Q: The target is a hemerythrin family protein from Desulfovibrionaceae: MIAWDESLAVGVTEIDEQHQAIIRLINDLAARQGQAEEADAAKALAFLRAYLHDHFDLETELMLDLGYPELDAHRQQHELFANHVIFFEIEKEFGVVSEQMLADILVFLKEWFISHITQEDKALGEFVRVQAMSG

The starting antibody Fv, numbered sequentially along each chain, is: VH: QVQLVQSGAEVKKPGASVKVSCKASGYTFTYQDINWVRQAPGQGLEWMGWISPYYGSTNYAQKVQGRVTMTADTSTSTAYMDLRSLRSDDTAVYYCARLLPYRSRIRVAVWGQGTTVTVSS VL: DIVMTQTPLSLSVTPGQPASISCKSSQSLSSDFDSWYSYWYLQKPGQPPQLLIYKASNRASGVPDRFSGSGSGTDFTLKISRVEAEDVGIYYCMQKLVGLYTFGQGTKVEIK

Predicted complex (target, then binder):
């Protein structure tokens, strides 16, 4: 269970709103452990994956618009996540998300997402604030 | 200027396949998804799916799931839509599009000119 | 089943008069983000569609200020304050619903 607090905020309203929504989706997926049918967990995972894809598109648009110097490094982190998501798609094709698979996926999502927002997205948020002050 | 330029019209028989190309220019191809949308004669717009050129992932509309494959070649900045097992009700104009605008500078969607695919016996 | 319902499906307007088109979604993702998923397109005769409104209320580049969008939740509206001859065509709402895109049926706007 991930709790939102202001230490996770990056200081860009649209990004922070989407981060909070992603946290709620991860927590909803975690609440399904041991409680839900495998099909229900697979649907929730697919929804979260699609939301994260759309979120990465928002960050890419922002980085391009601002000329963010670390854009390539930031997108490489998104690519690493996307490569892991492709693995989940292969498991979904076989029609089974076991309790162990769900547990492993949740550990990955929680660790990756918190690391991403506290590091890469915080750096982006700081760049956005500096650009606004220099103009 | 951002452009999506599609391949030319196709006439096919039922049971054949068609592959429509969509060449992007004026932006970095990997920065946004390419959507495919079709429009049968006298009908509305029907979303078929998207491909993410950067991530290599796709998502297809349920109606065409199993008959469509969307691919992208980043070296040529070209997206492809391959529709198999064609039926007469697949007769339509097929568009590739960037459906969503960029957030801040240029607030437009970009559509290709359309490719007419006619499926007839 | 995700459905986008436009009303009316056809609209005949005297030049200079207002027009209003409604779009209702059968499903909402979140009240905080619903406006981020709503878009309006115009398809003029013989042309590909063009974007008019993004994220419920923002005009695309080059779109005249007589076009406005509003709404939240599952209910969205496109208004044309004064219809001109160049505004004829078919208007589509579209929603992006987490990896899926769905168009409404279209509203044909004609000039009387």
């Amino acid at each position: 269970m991930i709790a939102w607090d202001e230490s996770l905020a990056v200081g860009v309203t649209e990004i922070d709103e989407q981060h909070q929504a992603i946290i709620r989706l991860i927590n909803d997926l975690a609440a399904r452990q041991g409680q839900a049918e495998e099909a229900d967990a697979a649907k929730a995972l697919a929804f979260l994956r699609a939301y994260l894809h759309d979120h990465f598109d928002l960050e890419t648009e922002l980085m391009l618009d601002l000329g963010y110097p670390e854009l390539d490094a930031h997108r490489q982190q998104h690519e690493l996540f996307a490569n892991h998501v492709i693995f989940f798609e292969i498991e979904k094709e076989f029609g089974v998300v076991s309790e162990q698979m769900l547990a492993d996926i949740l550990v990955f999502l929680k660790e990756w997402f918190i690391s991403h927002i506290t590091q890469e997205d915080k750096a982006l948020g700081e760049f956005v604030r500096v650009q606004a002050m220099s103009g | 200027q951002v452009q999506l330029v599609q391949s030319g019209a196709e006439v096919k028989k039922p049971g054949a396949s068609v592959k429509v190309s969509c060449k992007a220019s004026g932006y970095t191809f990997t920065y946004q998804d390419i959507n495919w949308v079709r429009q049968a004669p006298g009908q509305g717009l029907e979303w078929m799916g998207w491909i993410s050129p950067y991530y290599g992932s796709t998502n297809y509309a349920q109606k065409v799931q199993g008959r469509v494959t969307m691919t992208a070649d980043t070296s040529t900045s070209t997206a492809y839509m391959d529709l198999r097992s064609l039926r007469s009700d697949d007769t339509a104009v097929y568009y590739c599009a960037r459906l969503l605008p960029y957030r801040s500078r240029i607030r437009v969607a970009v559509w290709g000119q359309g490719t007419t695919v006619t499926v007839s016996s | 089943d995700i459905v986008m319902t436009q009303t009316p499906l056809s609209l005949s307007v005297t030049p200079g008069q207002p027009a209003s088109i409604s779009c209702k979604s059968s499903q909402s993702l979140s009240s905080d983000f619903d406006s981020w998923y709503s878009y309006w397109y115009l398809q003029k005769p013989g042309q590909p569609p063009q974007l008019l409104i993004y994220k419920a209320s923002n005009r695309a580049s080059g779109v005249p200020d007589r076009f406005s969008g509003s709404g939240s939740g599952t209910d969205f509206t496109l208004k044309i304050s004064r219809v001109e001859a160049e505004d004829v065509g078919i208007y589509y709402c579209m929603q992006k619903l987490v990896g899926l895109y769905t168009f409404g049926q279209g509203t044909k706007v004609e000039i009387k």

A: All structures and outcomes here are computed predictions, not measurements.

Q: What does VH Ser52 to Tyr do?

A: Predicted binding is sharply reduced. This CDR-H2 serine only grazes target His53, and the tyrosine mutant cannot be placed reliably on the target. The ring may need more room than the site offers.

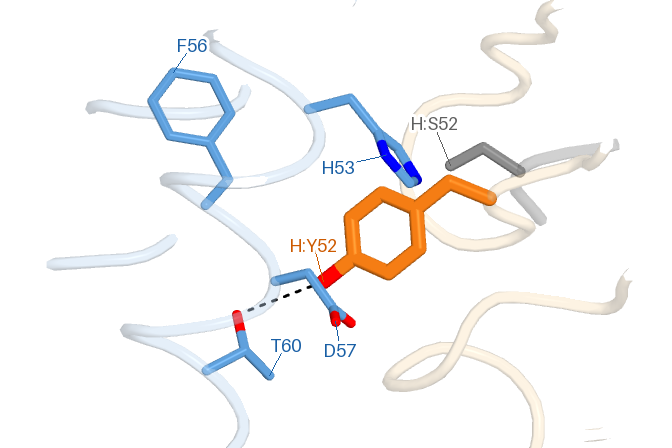
VH Ser52 to Tyr, with the old side chain gray, the new one orange, and target His53, Phe56, Asp57 and Thr60 blue. Only one of the repeated predictions is pictured each time, with dashes for its possible hydrogen bonds; the description keeps to bonds found in a majority of the models.

Q: What about VH Tyr31 to Ile together with VH Trp50 to Leu?

A: The pair reduces predicted binding. In the incumbent, the best design so far, VH Tyr31 in CDR-H1 rests against target Thr60, Leu64 and Arg75, and VH Trp50 in CDR-H2 against target His53. The mutant has no dependable binding geometry. Lost aromatic surface may matter, but the two effects cannot be separated.

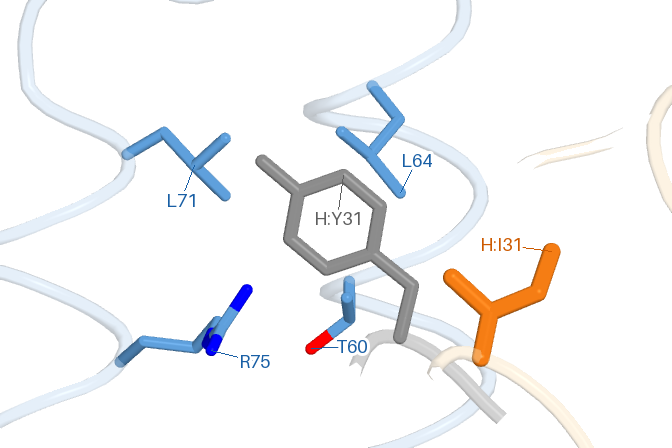
VH Tyr31 to Ile, with target Thr60, Leu64, Leu71 and Arg75.

Q: And VH Tyr31 to Ala alone?

A: Predicted binding is essentially unchanged, so the incumbent stays. Alanine only skims target Asp57, Thr60 and Leu64, and VH Tyr54 loses its contact with target Glu79. New contacts may compensate: VH Thr28 meets target Leu64, VH Arg103 meets target Glu61, and VH Thr30 gains a hydrogen bond to target Arg75.

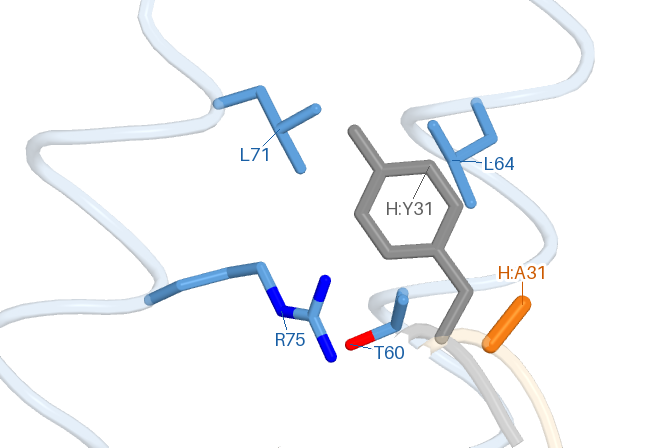
VH Tyr31 to Ala, with target Thr60, Leu64, Leu71 and Arg75.

Q: How does VH Ser52 to Arg fare?

A: It greatly reduces predicted binding. Serine's light touch on target His53 gives way to an uncertain complex. Arginine could in principle pair with nearby target Asp54 or Asp57, but as with tyrosine, bulk seems to be the obstacle.

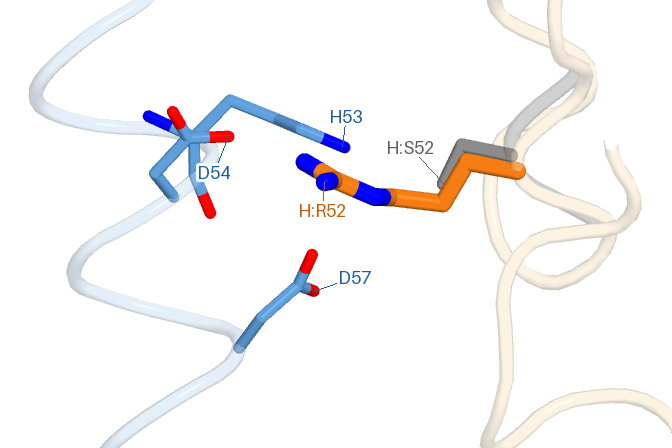
VH Ser52 to Arg, overlaid on the incumbent's pose, with target His53, Asp54 and Asp57.

Q: What happens with VH Thr30 to Lys?

A: Predicted binding is reduced. This CDR-H1 threonine makes a backbone hydrogen bond to target Arg75, while the mutant's placement is too uncertain to assign contacts. Lysine has the same backbone atoms, so threonine's short, branched side chain may help shape the loop.

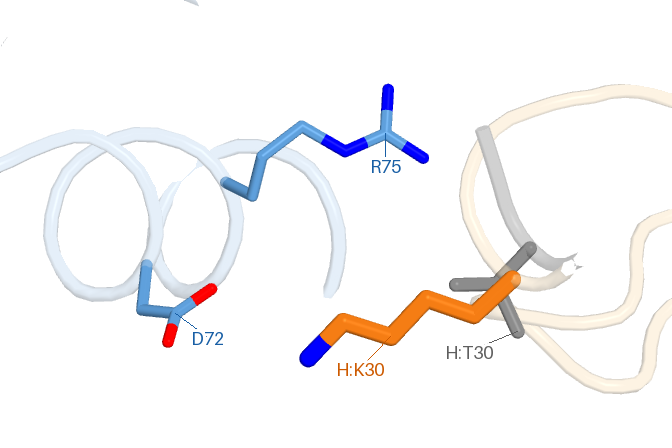
VH Thr30 to Lys, with target Asp72 and Arg75.

Q: And VH Ser52 to Leu?

A: Predicted binding is heavily reduced, and no trustworthy arrangement emerges. Aromatic, charged and aliphatic replacements all fare alike, which suggests that the space beside target His53 suits only a small residue.

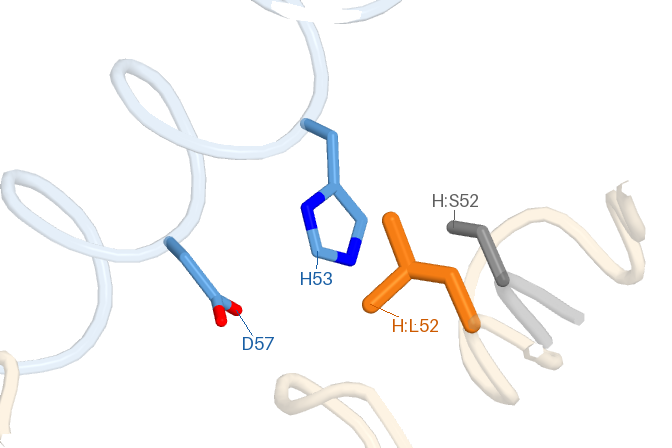
VH Ser52 to Leu, with target His53 and Asp57.

Q: What about VH Tyr31 to His with VL Lys96 to Asn?

A: Together they strongly reduce predicted binding, leaving the geometry unresolved. They replace both the ring lying on target Thr60, Leu64 and Arg75 and the CDR-L3 charge that forms a salt bridge with target Asp54. Since VH position 31 tolerates alanine, the lost charge is a plausible cause, though histidine could carry its own cost.

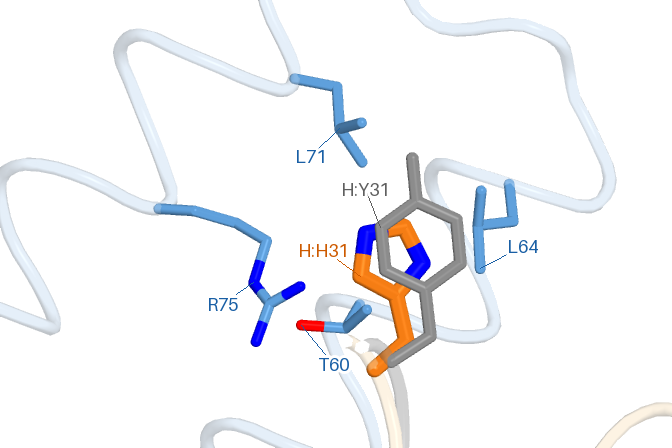
VH Tyr31 to His, with target Thr60, Leu64, Leu71 and Arg75.

Q: What does VL Ser35 to Ile do?

A: Predicted binding is improved, and this mutant becomes the incumbent. Neither residue at this CDR-L1 position touches the target consistently here. Elsewhere, VH Tyr55 gains a hydrogen bond to target His78, while VH Tyr31 loses its packing against target Arg75. These shifts do not clearly explain the gain.

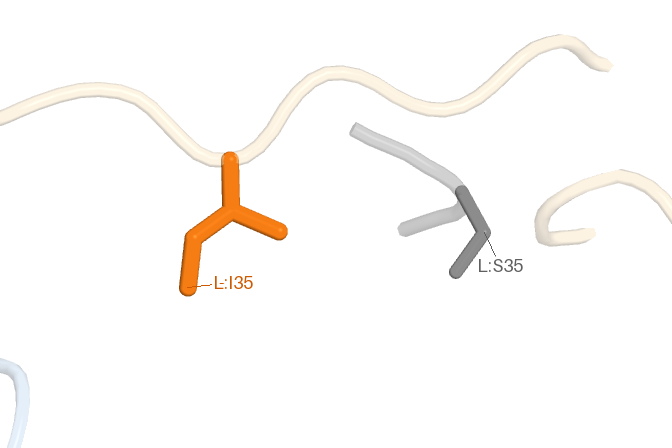
VL Ser35 to Ile, with the previous binder overlaid on the new pose.

Q: How about VL Val98 to Ile?

A: That leaves predicted binding about unchanged, and valine stays. Both side chains sit against target Phe47, Ala50 and Tyr51. This largely hydrophobic patch apparently accepts an extra carbon from CDR-L3 without rewarding it.

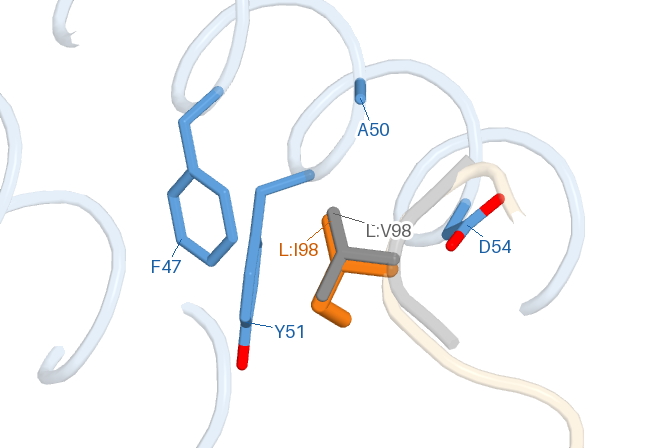
VL Val98 to Ile, with target Phe47, Ala50, Tyr51 and Asp54.

Q: And VH Tyr54 to Phe with VL Leu29 to Pro?

A: The combination improves predicted binding, so both join VL Ile35 in the incumbent. In CDR-H2, phenylalanine keeps tyrosine's contacts with target Arg75 and Glu79, suggesting that the hydroxyl is dispensable, and VH Tyr55 adds packing against target His53. VL position 29 makes no lasting target contact either way, though proline might stiffen CDR-L1. Neither mutation can be credited alone.

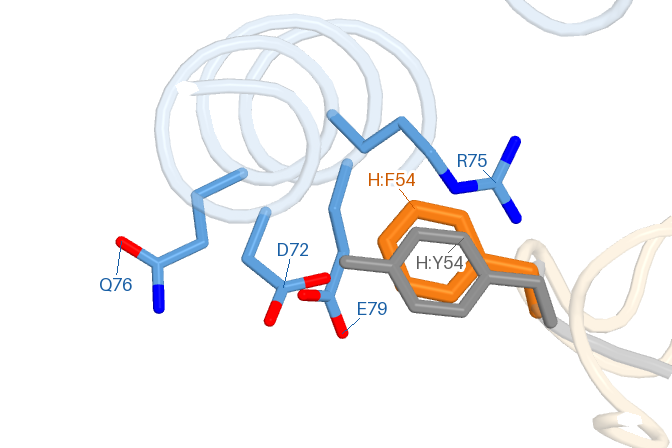
VH Tyr54 to Phe, with target Asp72, Arg75, Gln76 and Glu79.

Q: What comes of VL Ser38 to Asp?

A: Predicted binding is improved, and the mutation is carried forward. This CDR-L1 position has no persistent target contact before or after. In CDR-H3, however, VH Tyr102 now reaches target Leu58 and VH Ile106 reaches target Asp65, while in CDR-H2, VH Tyr55 loses its hydrogen bond to target His78. Aspartate may act indirectly, by changing how CDR-H3 sits.

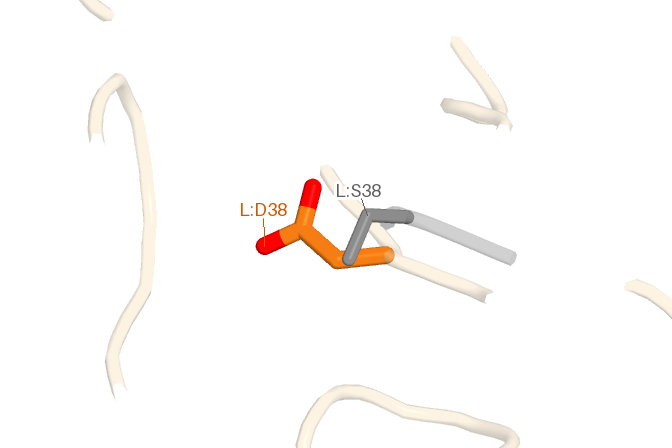
VL Ser38 to Asp, with no target residue near enough to show.

Q: What about VL Val98 to Leu?

A: Predicted binding is greatly reduced. Leucine keeps target Phe47 and Tyr51 but loses Ala50, and a new hydrogen bond from VL Tyr37 to target Gln18 does not make up for the change. Valine and isoleucine both branch at the beta carbon, whereas leucine branches farther out, so shape probably matters as well as hydrophobicity.

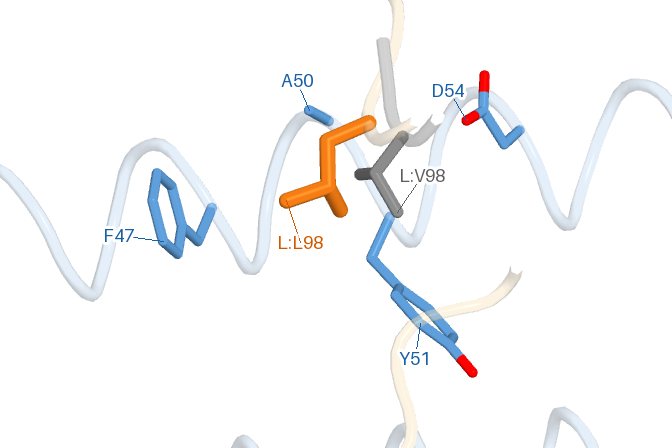
VL Val98 to Leu, with target Phe47, Ala50, Tyr51 and Asp54.

Q: How does VH Thr30 to Leu fare?

A: It reduces predicted binding. The backbone hydrogen bond to target Arg75 survives, and VH Tyr55 regains its bond to target His78, so the contacts leave the decline unexplained. A role for threonine in loop shape would fit both this mutant and the lysine one.

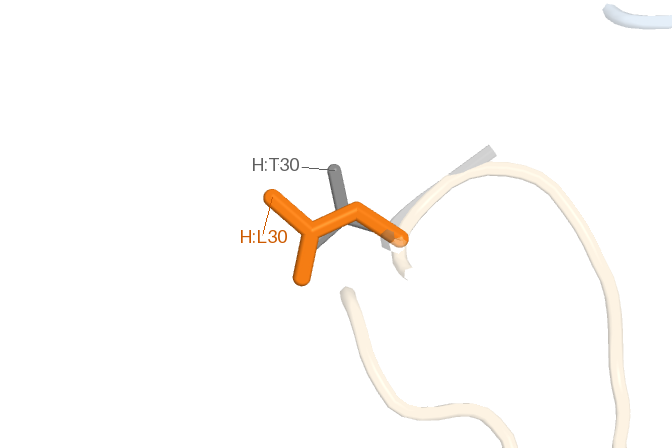
VH Thr30 to Leu, with no target residue near enough to show.

Q: And VH Asp33 to Tyr with VH Pro101 to Phe?

A: Predicted binding is sharply reduced, and the incumbent stands. In CDR-H1, tyrosine lies against target His53 and Asp57, removing a like-charge pairing with the latter but giving up aspartate's hydrogen bond to the former. In CDR-H3, phenylalanine does not keep proline's contact with target Glu61. VH Arg103 also loses its backbone hydrogen bond to that glutamate, and VH Tyr102 and VH Ile106 part from target Leu58 and Asp65, respectively.

New contacts link VH Tyr55, VL Asp32 and VL Ile35 to target His78, Arg24 and Gln18, in that order. The loosening of CDR-H3 seems to outweigh them, but either mutation could be responsible.

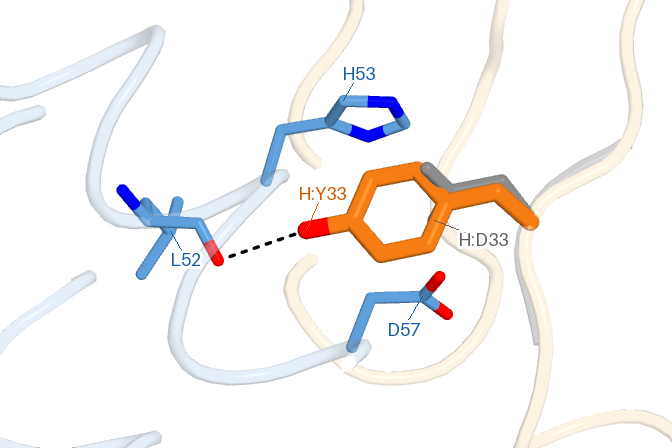
VH Asp33 to Tyr, with target Leu52, His53 and Asp57.

Q: Which design ranks highest overall?

A: The one carrying VH Tyr54 to Phe, VL Leu29 to Pro, VL Ser35 to Ile and VL Ser38 to Asp. Its predicted binding is greatly improved over the start, and its interface is modelled with confidence.

Its sequence is: VH: QVQLVQSGAEVKKPGASVKVSCKASGYTFTYQDINWVRQAPGQGLEWMGWISPFYGSTNYAQKVQGRVTMTADTSTSTAYMDLRSLRSDDTAVYYCARLLPYRSRIRVAVWGQGTTVTVSS VL: DIVMTQTPLSLSVTPGQPASISCKSSQSPSSDFDIWYDYWYLQKPGQPPQLLIYKASNRASGVPDRFSGSGSGTDFTLKISRVEAEDVGIYYCMQKLVGLYTFGQGTKVEIK

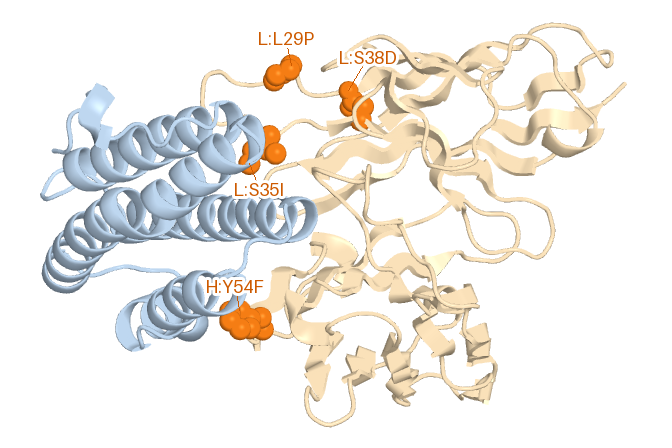
The whole final complex, with the target pale blue, the binder pale orange, and side chains that differ from the start as orange spheres.

Q: So what does this target want from a binder?

A: The predictions favor aromatic rings along its helices: VH Trp50 and VH Tyr55 at target His53, VH Phe54 across target Arg75 and Glu79, VH Tyr102 at target Leu58 and Glu61, and VL Phe33 at target Leu25 and Phe47. They also favor valine or isoleucine at VL position 98, facing target Phe47, Ala50 and Tyr51.

Complementary charges surround this packing in the best model. VL Lys96 pairs with target Asp54, VH Arg103 and VL Lys55 with target Glu14, and VL Asp32 with target Arg24. Residues with little direct contact count too: VL Asp38 is favored, as is VL Ile35, which touches target Tyr51 in the final complex.

The predictions favor keeping a small serine at VH position 52 and threonine at VH position 30, while VH position 31 can do without its ring. They argue against bulk at VH position 52, leucine at VL position 98, and replacing VH Asp33 and VH Pro101 together with aromatics. Removing the charge of VL Lys96 also looks risky, though that evidence comes from a double mutant.